The target is a DUF4926 domain-containing protein from Candidatus Pacearchaeota.

Target sequence: MNTKYKRHQKVKLLQAPDPEDVEYHTENLANEEAAQTTPIEAGMLGEINVILQNGTYHVKILDDKGQELAYAPFDEDSLEAAD

Starting binder sequence: NLDEKKIKKMFRKALKKMGGVPESLIDTVVGNMFNATLFVVEEKLGEKKLREDLYDVLMAVYRLFATKKISDSMFKKMMKPVVDEIVKEAMANQ

In silico complex, binder last:
């Protein structure tokens, strides 16, 4: 299947995801509560995790330190390449 | 070369046993799980990394569609037979 983005590719969010679809990653023990309250916004960086059949992507959203903050689904048009 | 029909049947059986996915979405989840599997296997990882990444992407797909939560350990337990078969077939082709 030919896709615009590949697994592991760095992307930038063009739109905020639906808050209900955001799954915050809680395995970082240092600031667990702070991570869960951080809003996910346009301009943040992510990495393609799963390519879905309907043309959407499951994206690992990264914090300012490049660590995994959250996951959310995005339409292709809601992303742009960041590499 | 993965046996698509066999693996999808195994995904379907595991999903029905776990619950949490509406019956109307089972085929969608199975399709996305198999598609995600193909992308991971294509990376030609070593066996340990392949298992880790398979569990990661399969759990991600499940959670996108599921109406209930499942622990990581329980998900891995229920998916182990499918992951074992995928790894067996993928390693035979490397």
């Amino acid at each position: 299947m030919n896709t615009k983005y590949k697994r592991h590719q760095k992307v930038k969010l063009l739109q905020a995801p639906d808050p209900e679809d955001v799954e915050y990653h809680t395995e970082n023990l240092a600031n667990e509560e702070a991570a869960q309250t951080t809003p996910i916004e346009a301009g943040m960086l992510g990495e393609i995790n799963v390519i879905l059949q309907n043309g959407t992507y499951h994206v690992k959203i990264l914090d300012d330190k490049g660590q995994e903050l959250a996951y959310a689904p995005f339409d292709e048009d809601s992303l742009e390449a960041a590499d | 070369n993965l046996d698509e029909k066999k693996i999808k049947k195994m995904f379907r059986k595991a999903l029905k046993k776990m619950g949490g996915v509406p019956e109307s979405l089972i085929d969608t989840v199975v399709g996305n799980m198999f598609n995600a599997t193909l992308f991971v296997v294509e990376e030609k990882l070593g066996e340990k990394k392949l298992r880790e990444d398979l569990y990661d992407v399969l759990m991600a797909v499940y959670r996108l569609f599921a109406t209930k939560k499942i622990s990581d350990s329980m998900f891995k337990k229920m998916m182990k037979p499918v992951v074992d078969e995928i790894v067996k077939e993928a390693m035979a082709n490397q």

Nothing here is measured in the laboratory: all structures and effects on binding are computational predictions.

The first mutant combines E43Q and V57A. In the starting binder, our initial template, Glu43 on helix 2 forms a salt bridge with target Arg7 and a hydrogen bond to target His8, while Val57 on helix 3 rests against target Val50. In the predictions, the pair seems to diminish affinity sharply. The mutant cannot be placed reliably on the target. Losing a charge, shrinking a hydrophobic contact or both could be responsible.

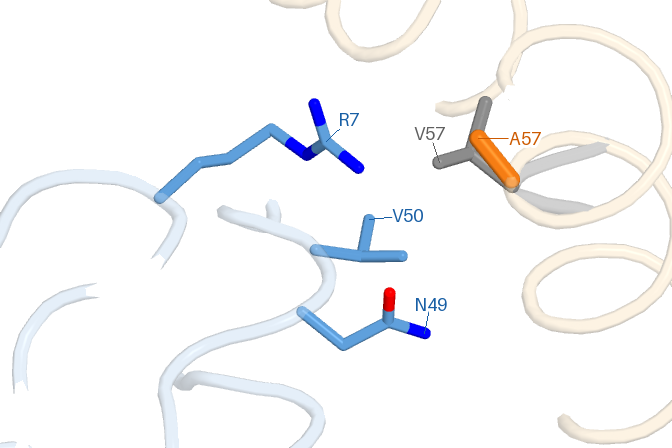
V57A near target Arg7, Asn49 and Val50, with the mutant laid onto the template's pose; close-ups show the old side chain in gray, the new one in orange and target residues in blue. In every panel, a dashed line is a polar contact in that particular model; the text goes by what most predictions agree on, which may be fewer bonds.

F39H changes a helix 2 phenylalanine that packs against target Met1 and Ile51. Binding-wise, the F39H variant is predicted to be impaired, and the template stays. Its position on the target is uncertain, but the smaller, more polar histidine ring may be a poorer partner for these nonpolar side chains.

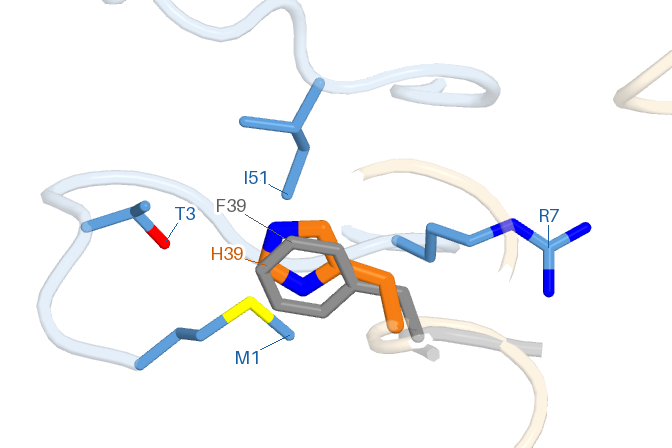
F39H with target Met1, Thr3, Arg7 and Ile51.

Next, G31E and F39E alter helix 2 together. Binder Gly31 only grazes target Gln53, while Phe39 covers target Met1 and Ile51. These mutations within the binding region are predicted to strongly disfavor binding, and neither is kept. No dependable complex emerges. Burying a carboxylate against hydrophobic residues is usually costly, which makes F39E a plausible cause, although G31E may contribute.

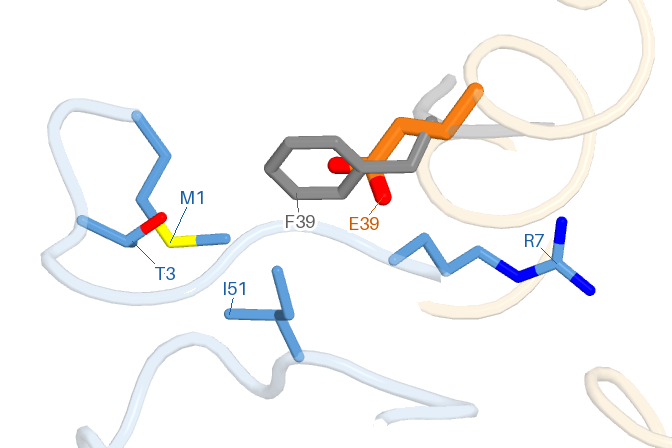
F39E with target Met1, Thr3, Arg7 and Ile51.

E43Q is now paired with D53S. Binder Glu43 engages target Arg7 and His8, and Asp53 on helix 3 makes glancing contact with the same arginine. When introduced into this binder, the mutations greatly impair predicted binding, so the template is unchanged. Again the binding mode is unresolved. Both mutations remove negative charge near target Arg7, suggesting that it needs acidic partners, though their separate effects are unknown.

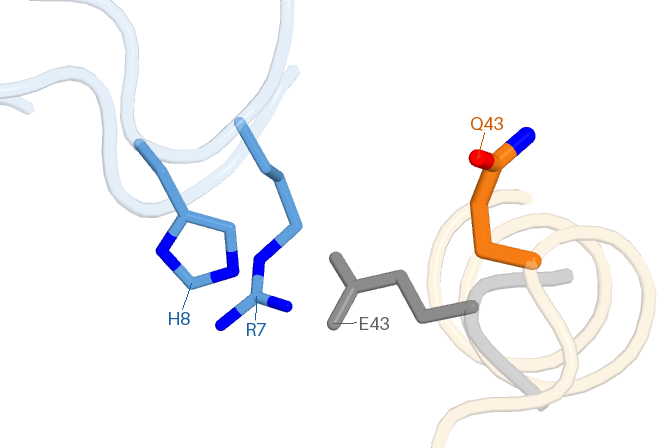
E43Q near target Arg7 and His8, with the mutant laid onto the template's pose.

K13E on helix 1 and M59A on helix 3 replace binder residues that have no persistent contact with the target. All told, the double mutant is predicted to bind more strongly, and it becomes the template. Neither new residue touches the target consistently, so contacts do not explain the gain. An indirect effect on overall charge or helix packing is possible, and neither mutation can be credited alone.

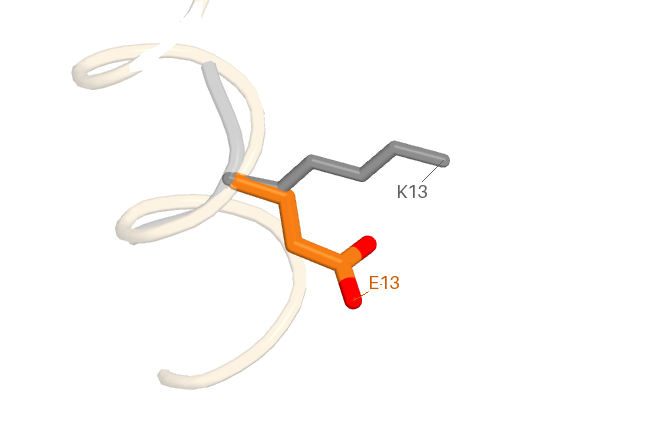
K13E, with no target residue close enough to be drawn.

In the updated template, binder Asp53 forms a salt bridge with target Arg7, and D53A trims this side chain to a methyl group. The mutation seems to diminish computed affinity severely and is discarded. The model no longer settles on a trustworthy arrangement of the two chains. Because this is a single mutation, it points directly to Asp53, most likely through its charge pairing with the arginine.

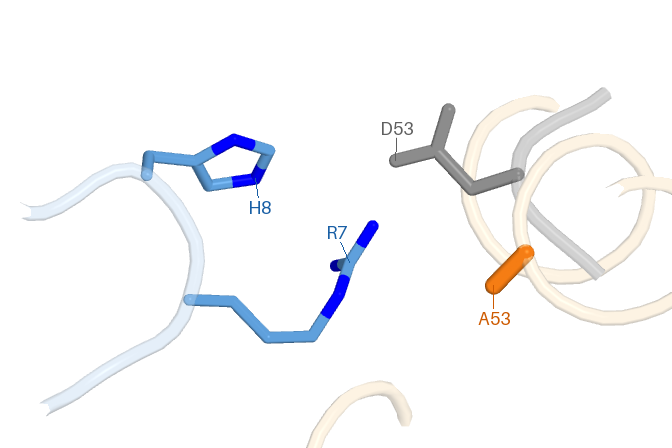
D53A near target Arg7 and His8, with the mutant laid onto the template's pose.

E42S shortens a helix 2 glutamate that just brushes target Met1. Binding-wise, the E42S variant is predicted to be impaired and is set aside. The serine makes no lasting contact with the target. Glutamate's reach or charge may be useful near the start of the target chain, and serine is also less favorable in a helix.

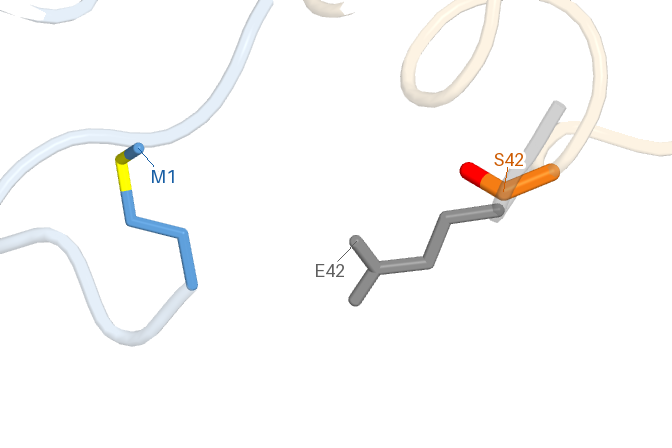
E42S with target Met1.

N32E acts on a helix 2 asparagine that lies against target Leu52 and Gln53 and hydrogen bonds to the Gln53 backbone. This mutation within the binding region is predicted to disfavor binding, and Asn32 stays. The glutamate preserves those contacts, while the binder's Gly31 backbone gains a hydrogen bond to target Gln53 and its Glu43 gains one to target His8. The contacts therefore do not account for the loss. One possibility is that a charged group is harder to strip of water here than a neutral amide.

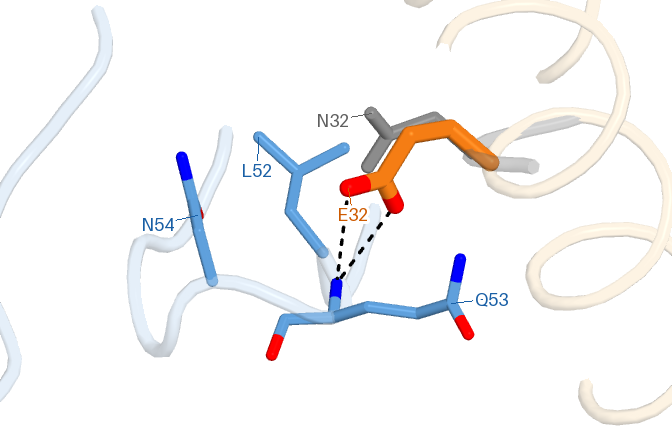
N32E with target Leu52, Gln53 and Asn54.

One helical turn along, N35F replaces an asparagine that hydrogen bonds to the backbone of target Ile51 and leans on target Gln53. When introduced into this binder, N35F improves predicted binding, and the mutant becomes the template. The hydrogen bond is gone, but the phenyl ring spreads across target Ile51, Leu52 and Gln53. Covering this largely nonpolar stretch of strand appears to be worth more than the polar contact it displaces.

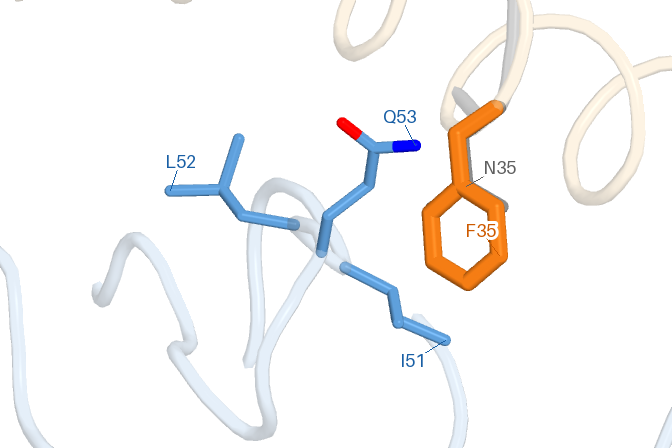
N35F with target Ile51, Leu52 and Gln53.

The following mutant carries F35H and E42R. In the template, Phe35 lies over target Ile51, Leu52 and Gln53, and Glu42 now hydrogen bonds to the backbone of target Met1. All told, this variant is predicted to bind more weakly and is not carried forward. Binder His35 touches the same residues and adds a hydrogen bond to the target Leu52 backbone, whereas Arg42 only skims target Met1 and Asn2. The more polar ring, the reversed charge or both may outweigh the new bond.

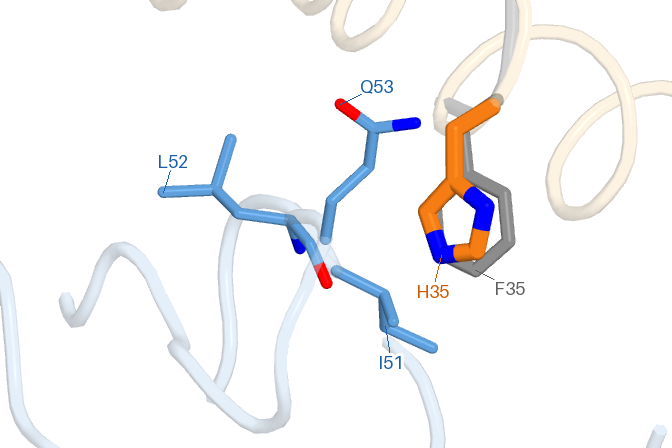
F35H with target Ile51, Leu52 and Gln53.

E42R is also tested alongside L64K. Binder Glu42 bonds to the target Met1 backbone, and Leu64 on helix 3 nestles against target Leu52, His58 and Pro73. The pair seems to diminish modelled affinity drastically, and the template stands. This time Arg42 keeps the backbone bond. Lys64 still touches target His58 and hydrogen bonds to the target Asp21 backbone, but leaves Leu52 and Pro73. New contacts from binder Glu43 to target His8 and from binder Ala60 to target Tyr71 do not compensate. The lost hydrophobic packing is a likely cost, although E42R shares the suspicion.

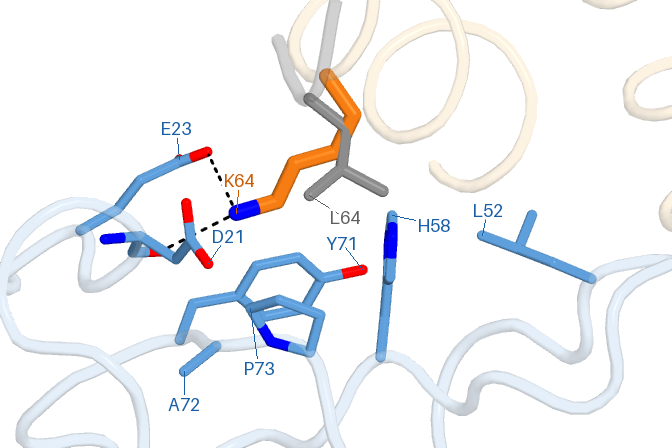
L64K with target Asp21, Glu23, Leu52, His58, Tyr71, Ala72 and Pro73.

F39H returns, now with K44G. Binder Phe39 contacts target Met1, Thr3 and Ile51 in this template, while Lys44, in a loop, has no regular partner on the target. Binding-wise, the variant is predicted to be essentially unchanged, so the template is retained. His39 holds on to target Met1 and Ile51 but not Thr3, binder Glu43 gains packing against target Arg7, and Gly44 stays clear of the target. Since F39H alone fared worse in the starting binder, either K44G or the mutations adopted since may cushion it.

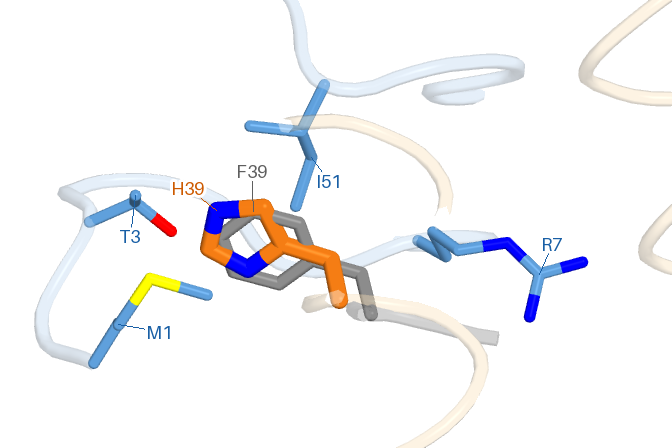
F39H with target Met1, Thr3, Arg7 and Ile51.

N32T and R63N affect different helices. Binder Asn32 contacts target Leu52 and Gln53, including the Gln53 backbone, and Arg63 on helix 3 lies against target Glu23 and forms a salt bridge with it. These mutations within the binding region are predicted to disfavor binding heavily and are dropped. The mutant's docking is too uncertain to read contacts from. Asparagine cannot supply the salt bridge, and the branched threonine may fit poorly against the strand, but the two effects cannot be separated.

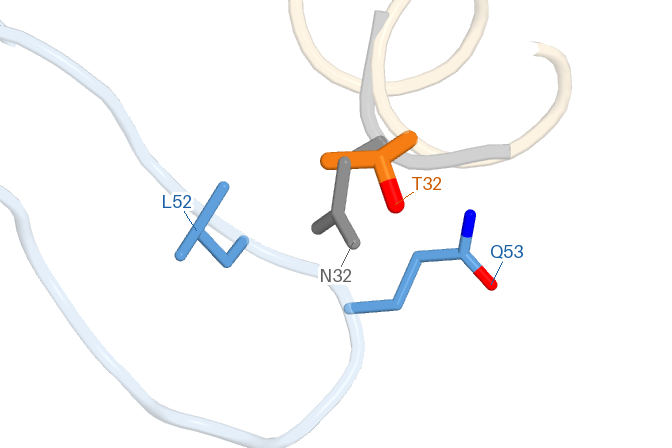
N32T with target Leu52 and Gln53.

F39M puts a flexible side chain in place of the binder ring that spans target Met1, Thr3 and Ile51. When introduced into this binder, F39M impairs predicted binding, so Phe39 remains. The methionine reaches only target Ile51. Binder Leu38 also loses target Met1, although binder Ala60 gains packing against target His58. Hydrophobicity alone appears insufficient here, and a broad, flat ring may be what holds the start of the target chain against helix 2.

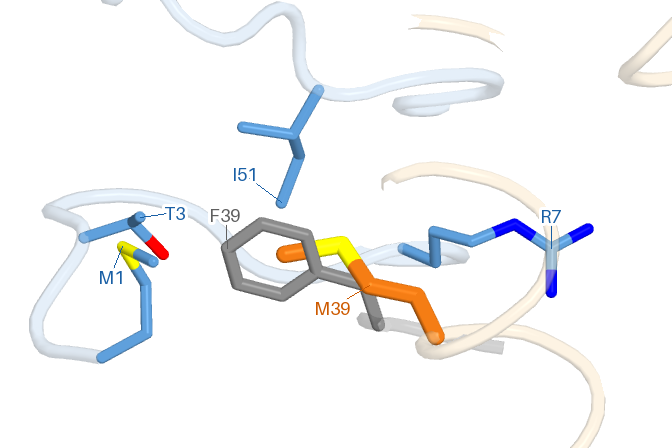
F39M with target Met1, Thr3, Arg7 and Ile51.

E43D removes one methylene group from the binder glutamate that pairs with target Arg7. All told, the E43D variant is predicted to bind more weakly and is not adopted. The aspartate keeps the salt bridge and adds a hydrogen bond to target His8, while packing against Arg7 passes from binder Val40 to Phe39. This shift suggests that the shorter acid pairs with the arginine in a less favorable geometry, so length may matter as well as charge.

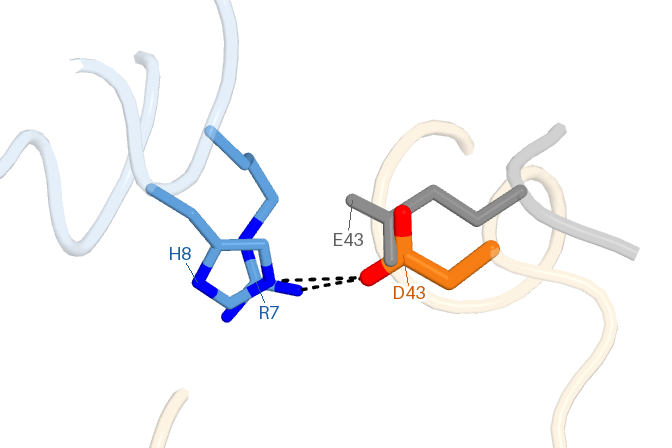
E43D with target Arg7 and His8.

V41L is combined with A60G. Val41 on helix 2 makes no sustained target contact, and Ala60 on helix 3 lightly touches target Asn49, Val50 and His58. The pair seems to leave predicted affinity intact, and the template is kept. Leu41 remains off the interface, while the Gly60 backbone hydrogen bonds to target His58 and Tyr71. Binder Asp56 gains a salt bridge with target Lys60, and binder Val57 and Val61 gain packing against target Arg7 and Val50, respectively. However, binder Leu38 loses target Met1 and binder Leu64 loses target Leu52. The gains and losses may roughly cancel.

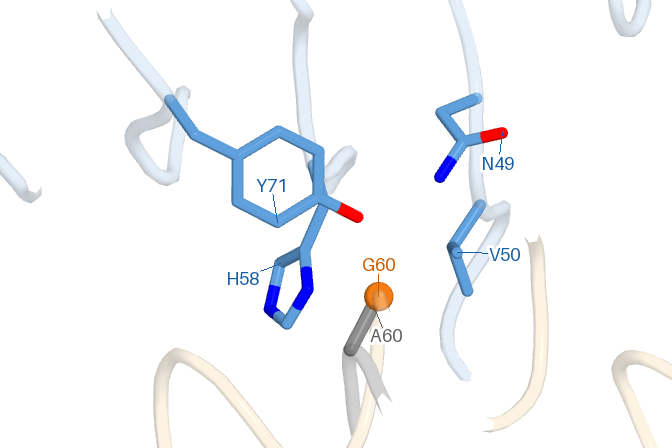
A60G with target Asn49, Val50, His58 and Tyr71.

The best design overall carries K13E, M59A and N35F. It is predicted to bind far better than the starting binder, and its interface is modelled with confidence.

Final binder sequence: NLDEKKIKKMFREALKKMGGVPESLIDTVVGNMFFATLFVVEEKLGEKKLREDLYDVLAAVYRLFATKKISDSMFKKMMKPVVDEIVKEAMANQ

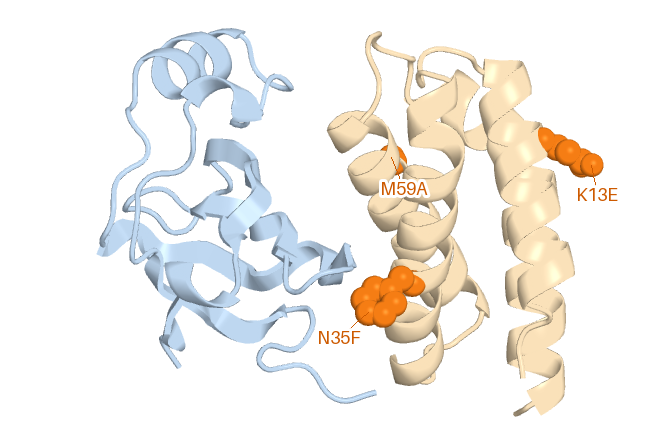
The whole final complex, with the target in pale blue, the binder in pale orange and side chains that differ from the start as orange spheres.

For this target, the predictions favor hydrophobic coverage by binder helices 2 and 3, supported by well-placed charges. On helix 2, they favor phenylalanine at 35 over target Ile51, Leu52 and Gln53, phenylalanine at 39 over target Met1, Thr3 and Ile51, and a neutral asparagine at 32 beside the target Gln53 backbone. Binder Leu38 and Glu42 hold target Met1. Target Arg7 is best served by acids from both helices, Glu43 and Asp53, with binder Val40 packed alongside. On helix 3, the favored design places Val57 on target Val50, Leu64 against target Leu52, His58 and Pro73, and Arg63 opposite target Glu23, though these positions were only changed in double mutants. Away from the interface, Glu13 and Ala59 are favored as a pair.

The predictions argue against neutralizing the acids around target Arg7, shortening binder Glu42 or Glu43, or giving up the ring at binder position 39. Mutants that place a charge at binder positions 32, 39 or 64 also fare worse. Extra hydrogen bonds are no guarantee of progress here, since several mutants gain them without any predicted benefit, while N35F gives one up for broader nonpolar packing and comes out ahead.